Researcher: The target is the C domain of a Staphylococcus phosphoribosylglycinamide synthetase: DDVVVGVMLASKGYPGSYAKGTKVAGFELNDTYFVSGLRKEDDAFVTSGGRVILALGKGATIEDAQKVAYNNVEKIKSDNLFYRHDIGNKALNK

The starting nanobody is: QVQLQESGGGLVQAGGSLRLSCAASGRTDDIYRMGWFRQAPGKEREFVATVIVPIGKTVYADFVKGRFTLSRDNAKNMVYLQMNSLKPEDTAVYYCGATEGINGPNNPKKYDYWGQGTQVTVSS

Here is the predicted structure of the unmutated complex.
Amino acid sequence: DDVVVGVMLASKGYPGSYAKGTKVAGFELNDTYFVSGLRKEDDAFVTSGGRVILALGKGATIEDAQKVAYNNVEKIKSDNLFYRHDIGNKALNK
Amino acid sequence: QVQLQESGGGLVQAGGSLRLSCAASGRTDDIYRMGWFRQAPGKEREFVATVIVPIGKTVYADFVKGRFTLSRDNAKNMVYLQMNSLKPEDTAVYYCGATEGINGPNNPKKYDYWGQGTQVTVSS
């Protein structure tokens, strides 16, 4: 009955040329975040691909779920991740 | 690309009000955050107010203290800054900035697009 919305964050420049190895922090490995193009390097996570991390939000409506998802995006600390509107709603409603 | 155009600056007496406007055009669909910065002569550009575009969440600099209100017209890709109770120290060039990145709201170096600026002068 709850709606789940995902916001996909990508490396700046994707799908074109983009840097790899940029640090990403502020998230926890839990049910809220799904990592894709990240790898662990020493004590930090760094980018290893174009599509990097999916932040999820859950709520009674799409609007509520979106607000939660973007609040979870705000917890992520990165110099090189970008929001892509065209891939931000790919979670469970596909 | 994104183009930003500010308007609404001018000369106003202390205690007065101005409303700044910023129109965004071009490839605006991926703008994550948009807002206002200012720069006085001899100082660095400083954060004033921004909004997370997809959800309308606003963040204000501490010095605003409720005097400024940021609002949006999504249909027109417009962002407004209503400035009330203006003080001489608010005198600056006000810039509209926009970014696709998720970086923190107060760092002008993380903004991808800028307007030309609009002068606000508050006389005592």
């Amino acid at each position: 009955d709850d709606v789940v919305v995902g916001v996909m964050l990508a490396s700046k420049g994707y799908p074109g040329s983009y840097a790899k190895g940029t640090k990403v922090a502020g998230f926890e490995l839990n049910d809220t975040y799904f990592v894709s193009g990240l790898r662990k390097e020493d004590d930090a996570f760094v980018t290893s691909g174009g599509r990097v991390i999916l932040a999820l939000g859950k709520g009674a409506t799409i609007e509520d779920a979106q607000k939660v998802a973007y609040n979870n995006v705000e917890k992520i600390k990165s110099d090189n991740l970008f929001y892509r509107h065209d891939i931000g709603n790919k979670a469970l409603n596909k | 690309q994104v183009q930003l155009q500010e308007s609404g600056g001018g000369l106003v007496q202390a205690g007065g009000s101005l409303r700044l406007s910023c129109a965004a055009s071009g490839r605006t669909d991926d703008i994550y955050r948009m807002g206002w910065f200012r720069q006085a002569p001899g100082k660095e550009r400083e954060f004033v107010a921004t909004v997370i575009v997809p959800i309308g969440k606003t963040v204000y600099a501490d010095f605003v203290k409720g005097r400024f209100t940021l609002s949006r017209d999504n249909a027109k890709n417009m962002v407004y800054l209503q400035m009330n109770s203006l003080k001489p120290e608010d005198t600056a060039v006000y810039y509209c900035g926009a970014t696709e990145g998720i970086n923190g709201p107060n760092n002008p170096k993380k903004y991808d697009y800028w307007g030309q600026g609009t002068q606000v002068t508050v006389s005592s």

Where do they meet?

Modeller: The nanobody's three binding loops, the CDRs, cover a target helix bearing Tyr70, Val73 and Glu74, a strand from Leu81 to Arg84, and nearby loops. Numbering is sequential along each chain. Nothing here is measured: structures and binding effects are all predictions. Each variant is compared with the reference, the best design so far.

Researcher: What do Y32R and K110R do?

Modeller: They make binding far less likely, by the model. In CDR1, Tyr32 lies against target Tyr70, Val73 and Tyr83 and hydrogen-bonds to Glu74, while CDR3's Lys110 pairs with target Asp79. The variant has no reliable pose, though arginine plausibly suits that largely hydrophobic patch poorly.

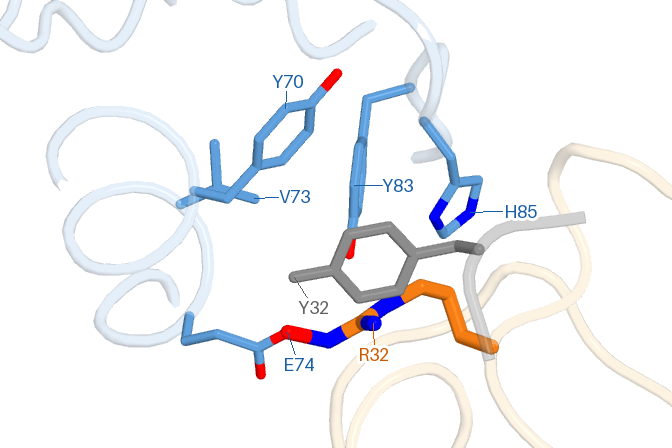
Y32R is shown with the old side chain gray, the new one orange, and target residues including Tyr70 and Tyr83 blue. Throughout, dashed lines are the polar contacts of just the one model drawn; the text goes by what most predictions agree on, which may be fewer bonds.

Researcher: And Y32F with E100V?

Modeller: Predicted binding is less likely. Phe32 keeps the hydrophobic contacts but loses target Glu74. In CDR3, Val100 still touches target Phe82, but the loop's backbone hydrogen bonds to target Tyr83 and Leu81 disappear. Either loop's loss could matter.

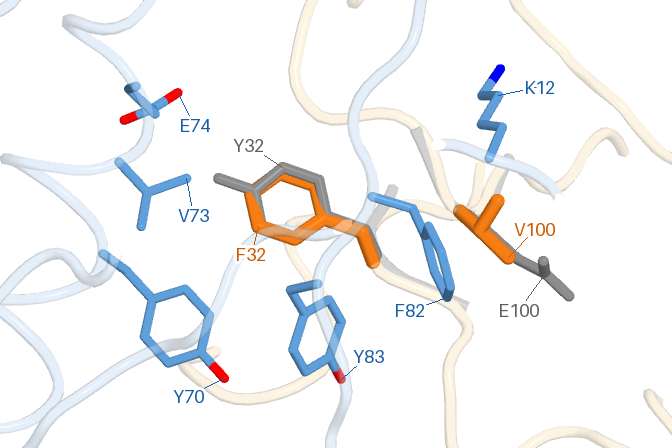
Y32F and E100V appear with target Tyr70, Glu74, Phe82 and Tyr83.

Researcher: What about D30Y, Y32N and E100V?

Modeller: This variant is less likely to bind, by the model. CDR1's Asp30 has a salt bridge to target Arg84 and hydrogen bonds to His85, whereas Tyr30 rests on target Phe82 and Arg84. Val100 meets target Lys12 and Phe82 without its backbone bond. Asn32 reaches only target Tyr83, perhaps too small and polar to cover the helix.

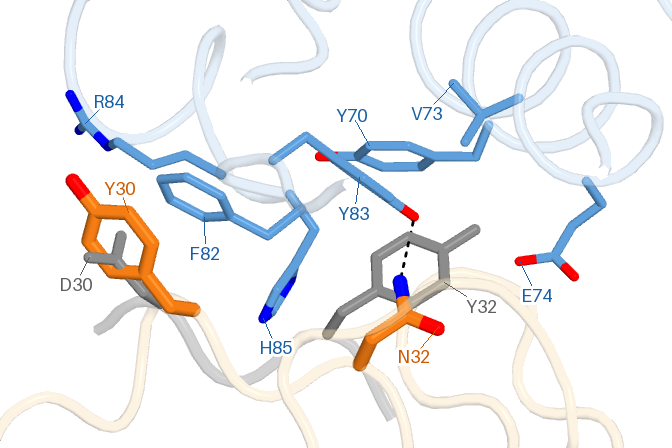
Y32N and D30Y are drawn with target Tyr70, Phe82, Tyr83 and Arg84.

Researcher: Y32H and I55T?

Modeller: The model finds binding less likely. His32 retains only target Tyr83. CDR2's Ile55 spans target Gln66, Lys67 and Tyr70, but threonine keeps just Tyr70. Both replacements are smaller and more polar, which probably weakens the hold on the helix.

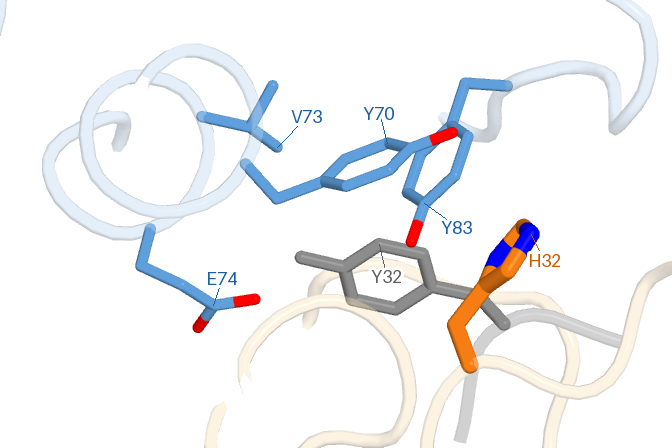
Y32H is shown beside target Tyr70, Val73, Glu74 and Tyr83.

Researcher: How do R33F and D112L fare?

Modeller: Binding becomes much less likely in the prediction. The edits remove salt bridges from CDR1's Arg33 to target Glu74 and from CDR3's Asp112 to target Lys12. Those charges may be left without polar partners, though no dependable pose emerges.

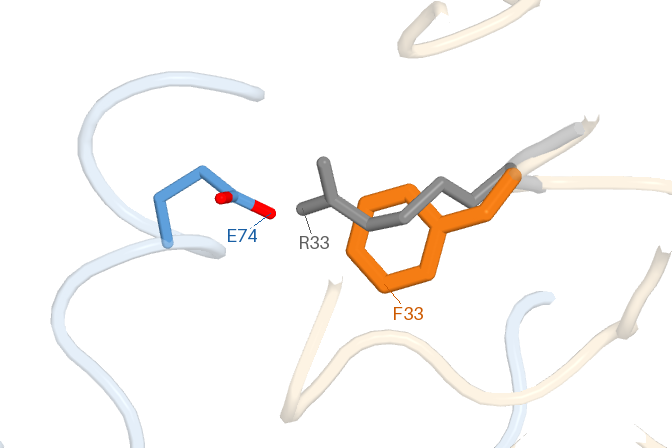
R33F is overlaid on the reference pose near target Glu74.

Researcher: Y32R, R33E and K110Y together?

Modeller: By the model, they are far less likely to bind, and the placement is uncertain. The binder gives up Tyr32's ring and its charge pairs with target Glu74 and Asp79. Its new Glu33 might also repel target Glu74.

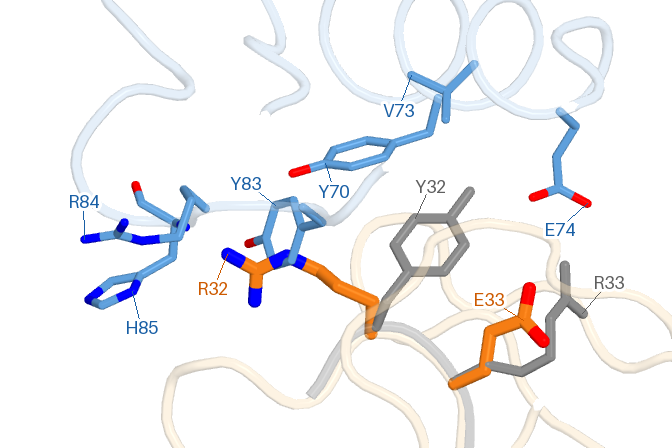
Y32R and R33E are overlaid on the reference pose by target Tyr70, Glu74 and Tyr83.

Researcher: What of Y32M with E100V?

Modeller: Modelled binding is far less likely, with no trustworthy pose. This differs from the milder Y32F and E100V variant only at binder position 32, suggesting that a flat ring fits target Tyr70 and Tyr83 better than a flexible hydrophobic chain.

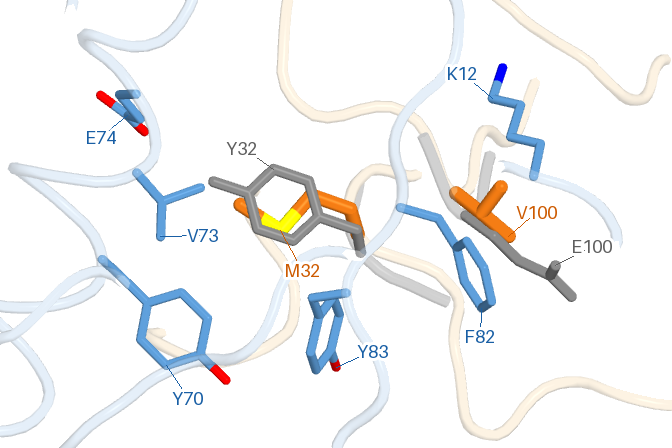
Y32M and E100V appear beside target Tyr70, Phe82 and Tyr83.

Researcher: And I52F with P54I?

Modeller: The predicted chance of binding falls sharply. In CDR2, Ile52 touches target Glu74, and Pro54 sits against target Tyr70 and Tyr83. The new contacts are unresolved; added bulk or the loss of proline's rigidity could disturb the loop.

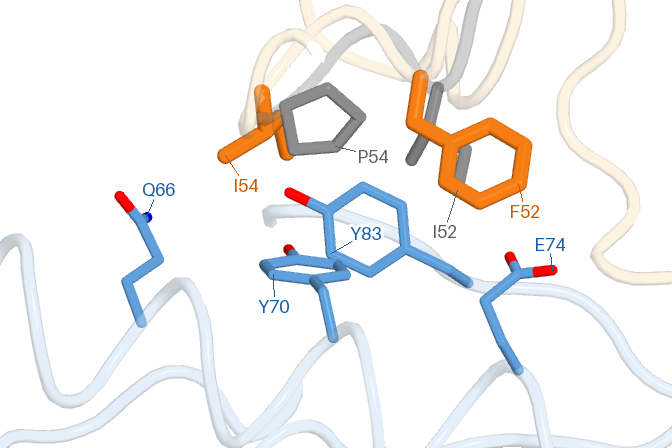
P54I and I52F are shown with target Gln66, Tyr70, Glu74 and Tyr83.

Researcher: I102R and D112E?

Modeller: The model rates this much less likely to bind and cannot place it firmly. CDR3's Ile102 nestles among target Leu9, Val73, Ile76 and Leu81, where burying a charge should be costly. Glu112 keeps its charge but may alter the pairing with target Lys12.

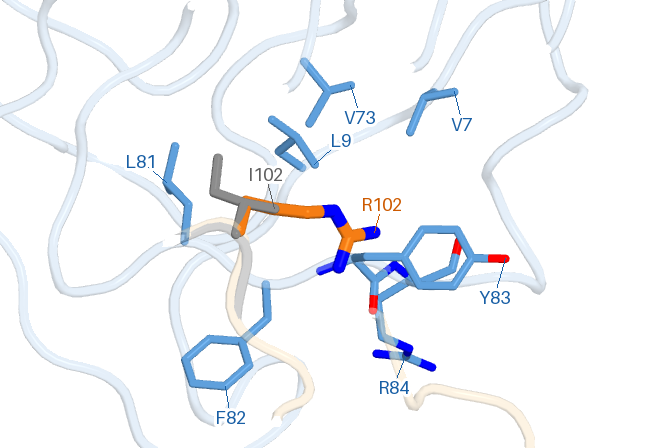
I102R is overlaid on the reference pose among target Leu9, Val73 and Leu81.

Researcher: What about D30N, I52L and E100V?

Modeller: This variant is more likely to bind, by the model, and becomes the reference. Asn30 trades the bonds to target Arg84 and His85 for contact with Phe82, which binder Val100 and Ile102 also touch. Leu52 only grazes target Tyr70. Removing Asp30's charge near target Asp86 may relieve repulsion, but the D30Y variant removes it too, and no edit is isolated.

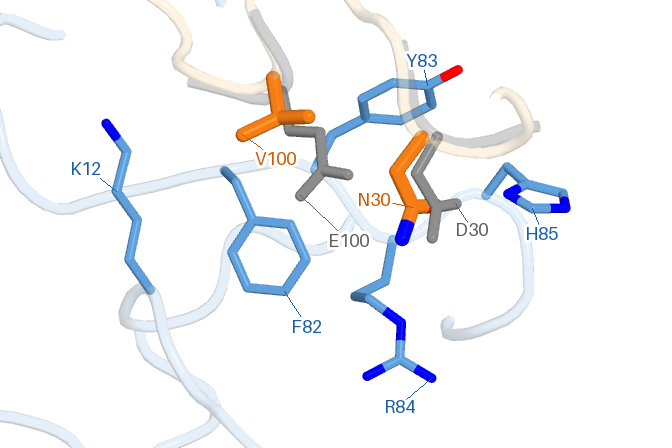
D30N and E100V are drawn with target Phe82, Arg84 and His85.

Researcher: Y32L and K57R?

Modeller: Binding is predicted to be less likely. CDR2's Lys57 scarcely reaches target Asn71, while Arg57 bonds to it and to Glu74. However, Leu32 loses target Val73 and Glu74, and binder Ile102 leaves target Phe82. Those losses seem to outweigh the gains.

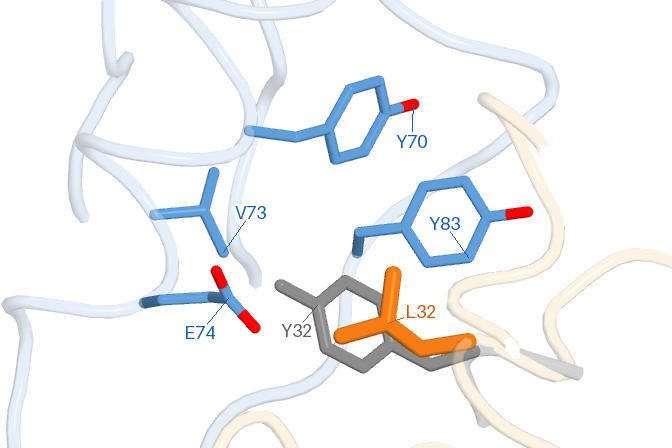
Y32L appears with target Tyr70, Val73, Glu74 and Tyr83.

Researcher: How do P54L, I102L and D112T fare?

Modeller: They leave binding far less likely, by the model, with no settled pose. Binder Asp112 now hardly meets target Lys12, so suspicion falls on losing Pro54's ring or Ile102's shape in the hydrophobic pocket, though the effects cannot be separated.

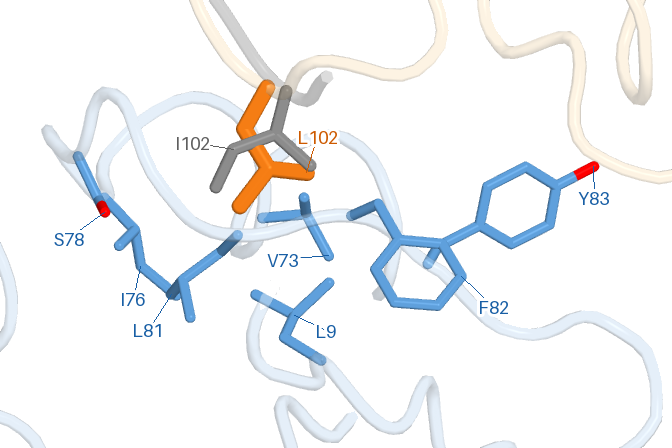
I102L is overlaid on the reference pose among target Leu9, Val73, Ile76 and Leu81.

Researcher: P54F with G101Y?

Modeller: The modelled likelihood of binding drops. Phe54 keeps proline's partners, and CDR3's Tyr101 leans on target Lys12, which glycine only brushes. But binder Tyr32 loses target Tyr83, possibly crowded by the added bulk.

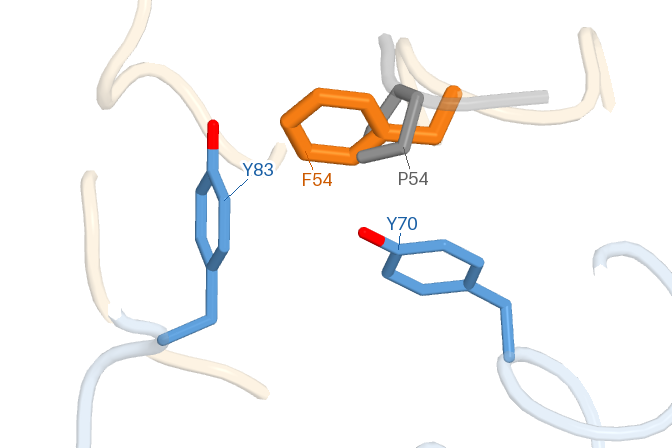
P54F is shown against target Tyr70 and Tyr83.

Researcher: And Y32F with N106D?

Modeller: The model finds binding more likely, so both edits carry forward. Phe32 loses the hydrogen bond to target Glu74 but lies against it, along with Tyr70, Val73 and Tyr83. Binder Lys57 gains a salt bridge to target Glu74, and binder Asn103 engages target Ile76 and Lys77, although Ile102 loses some packing. CDR3's position 106 has no steady contact before or after, so contacts don't explain its role. Given the earlier Y32F result, context appears to matter.

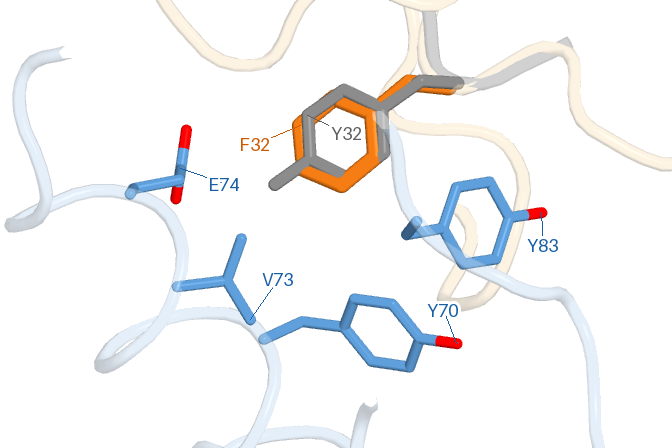
Y32F is drawn with target Tyr70, Val73, Glu74 and Tyr83.

Researcher: What do D29L and R33Y do?

Modeller: They make predicted binding more likely, giving a new reference. CDR1's Asp29 only skims target Tyr83 and His85, whereas Leu29 rests on His85 and makes a backbone hydrogen bond to Tyr83. Tyr33 replaces a salt bridge to target Glu74 with a hydrogen bond, perhaps affordable because binder Lys57 already pairs with that charge.

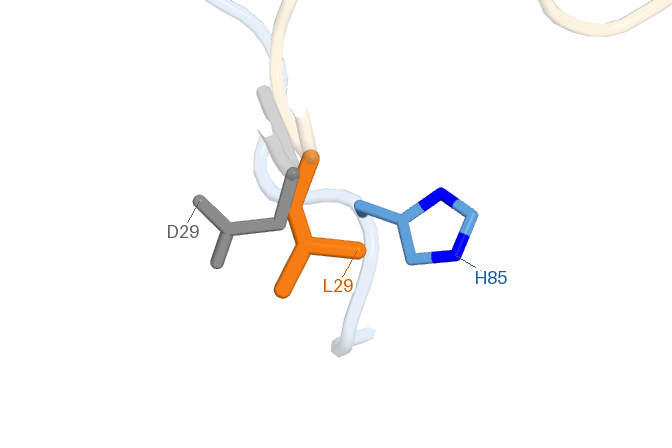
D29L appears beside target His85.

Researcher: I55V and V100I?

Modeller: Binding is about as likely as before, by the model, and the reference stays. Val55 keeps the same helix contacts, while Ile100 holds target Phe82 and adds Lys12. Both sites seem to tolerate either branched side chain.

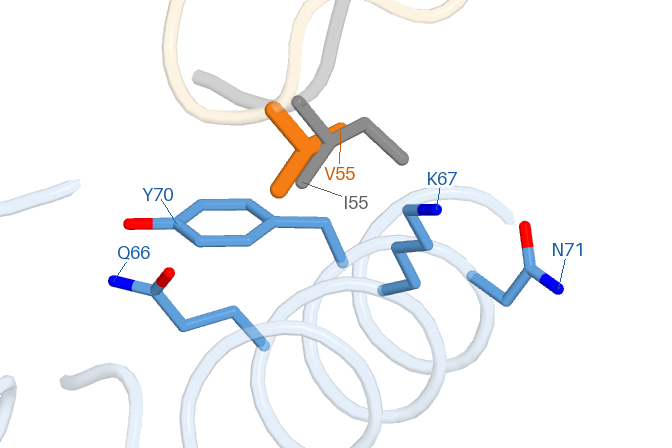
I55V is shown with target Gln66, Lys67, Tyr70 and Asn71.

Researcher: L29F and Y33W?

Modeller: This pair is less likely to bind in the prediction. Phe29 keeps the backbone bond but loses target His85. Trp33 touches target Glu74 without a hydrogen bond, and binder Lys57 loses its bond to target Asn71. The larger rings may fit poorly.

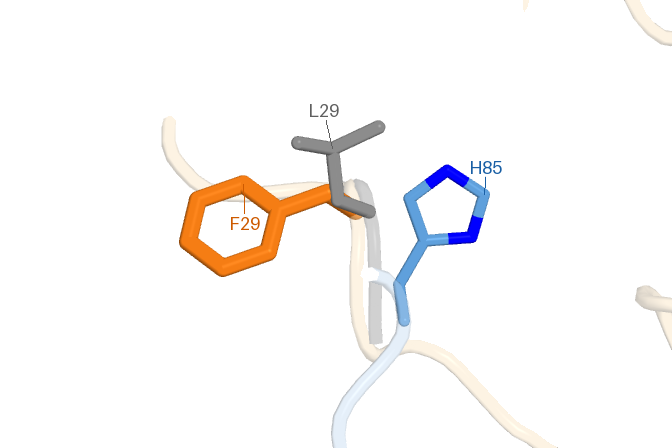
L29F is drawn beside target His85.

Researcher: Which design is best overall?

Modeller: The one carrying D29L, D30N, Y32F, R33Y, I52L, E100V and N106D. By the model, it is far more likely to bind than the start, with a confidently predicted interface. Its sequence is: QVQLQESGGGLVQAGGSLRLSCAASGRTLNIFYMGWFRQAPGKEREFVATVLVPIGKTVYADFVKGRFTLSRDNAKNMVYLQMNSLKPEDTAVYYCGATVGINGPDNPKKYDYWGQGTQVTVSS

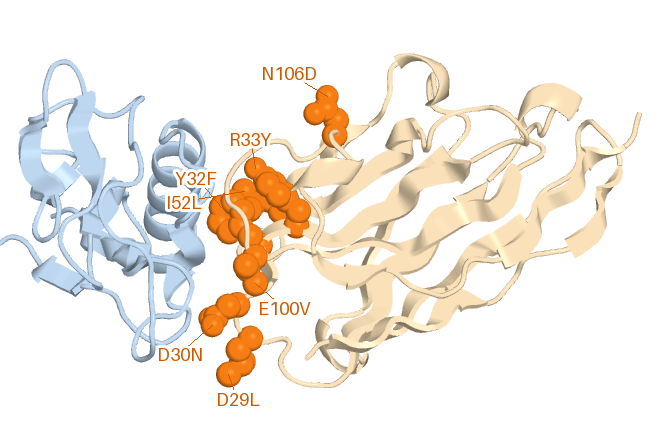
The whole complex shows the target pale blue, the binder pale orange and the changed side chains as orange spheres.

Researcher: What does this target want from a binder?

Modeller: The predictions favor a hydrophobic core: phenylalanine or tyrosine at binder position 32 and proline at 54 against target Tyr70 and Tyr83, with isoleucine at 102 among target Leu9, Val73 and Ile76. Valine or isoleucine suits binder positions 55 and 100. Along the target strand, they favor the binder's uncharged Leu29 and Asn30.

They also favor polar partners around that core: binder Tyr33 and Lys57 for target Glu74, binder Asn103 for the target loop's backbone, and binder Lys110 for target Asp79. Because edits come in groups, these preferences are inferences, but they argue against charged, smaller or non-aromatic residues at binder position 32, arginine at 102, and larger side chains at 54 or beyond leucine at 29 and tyrosine at 33.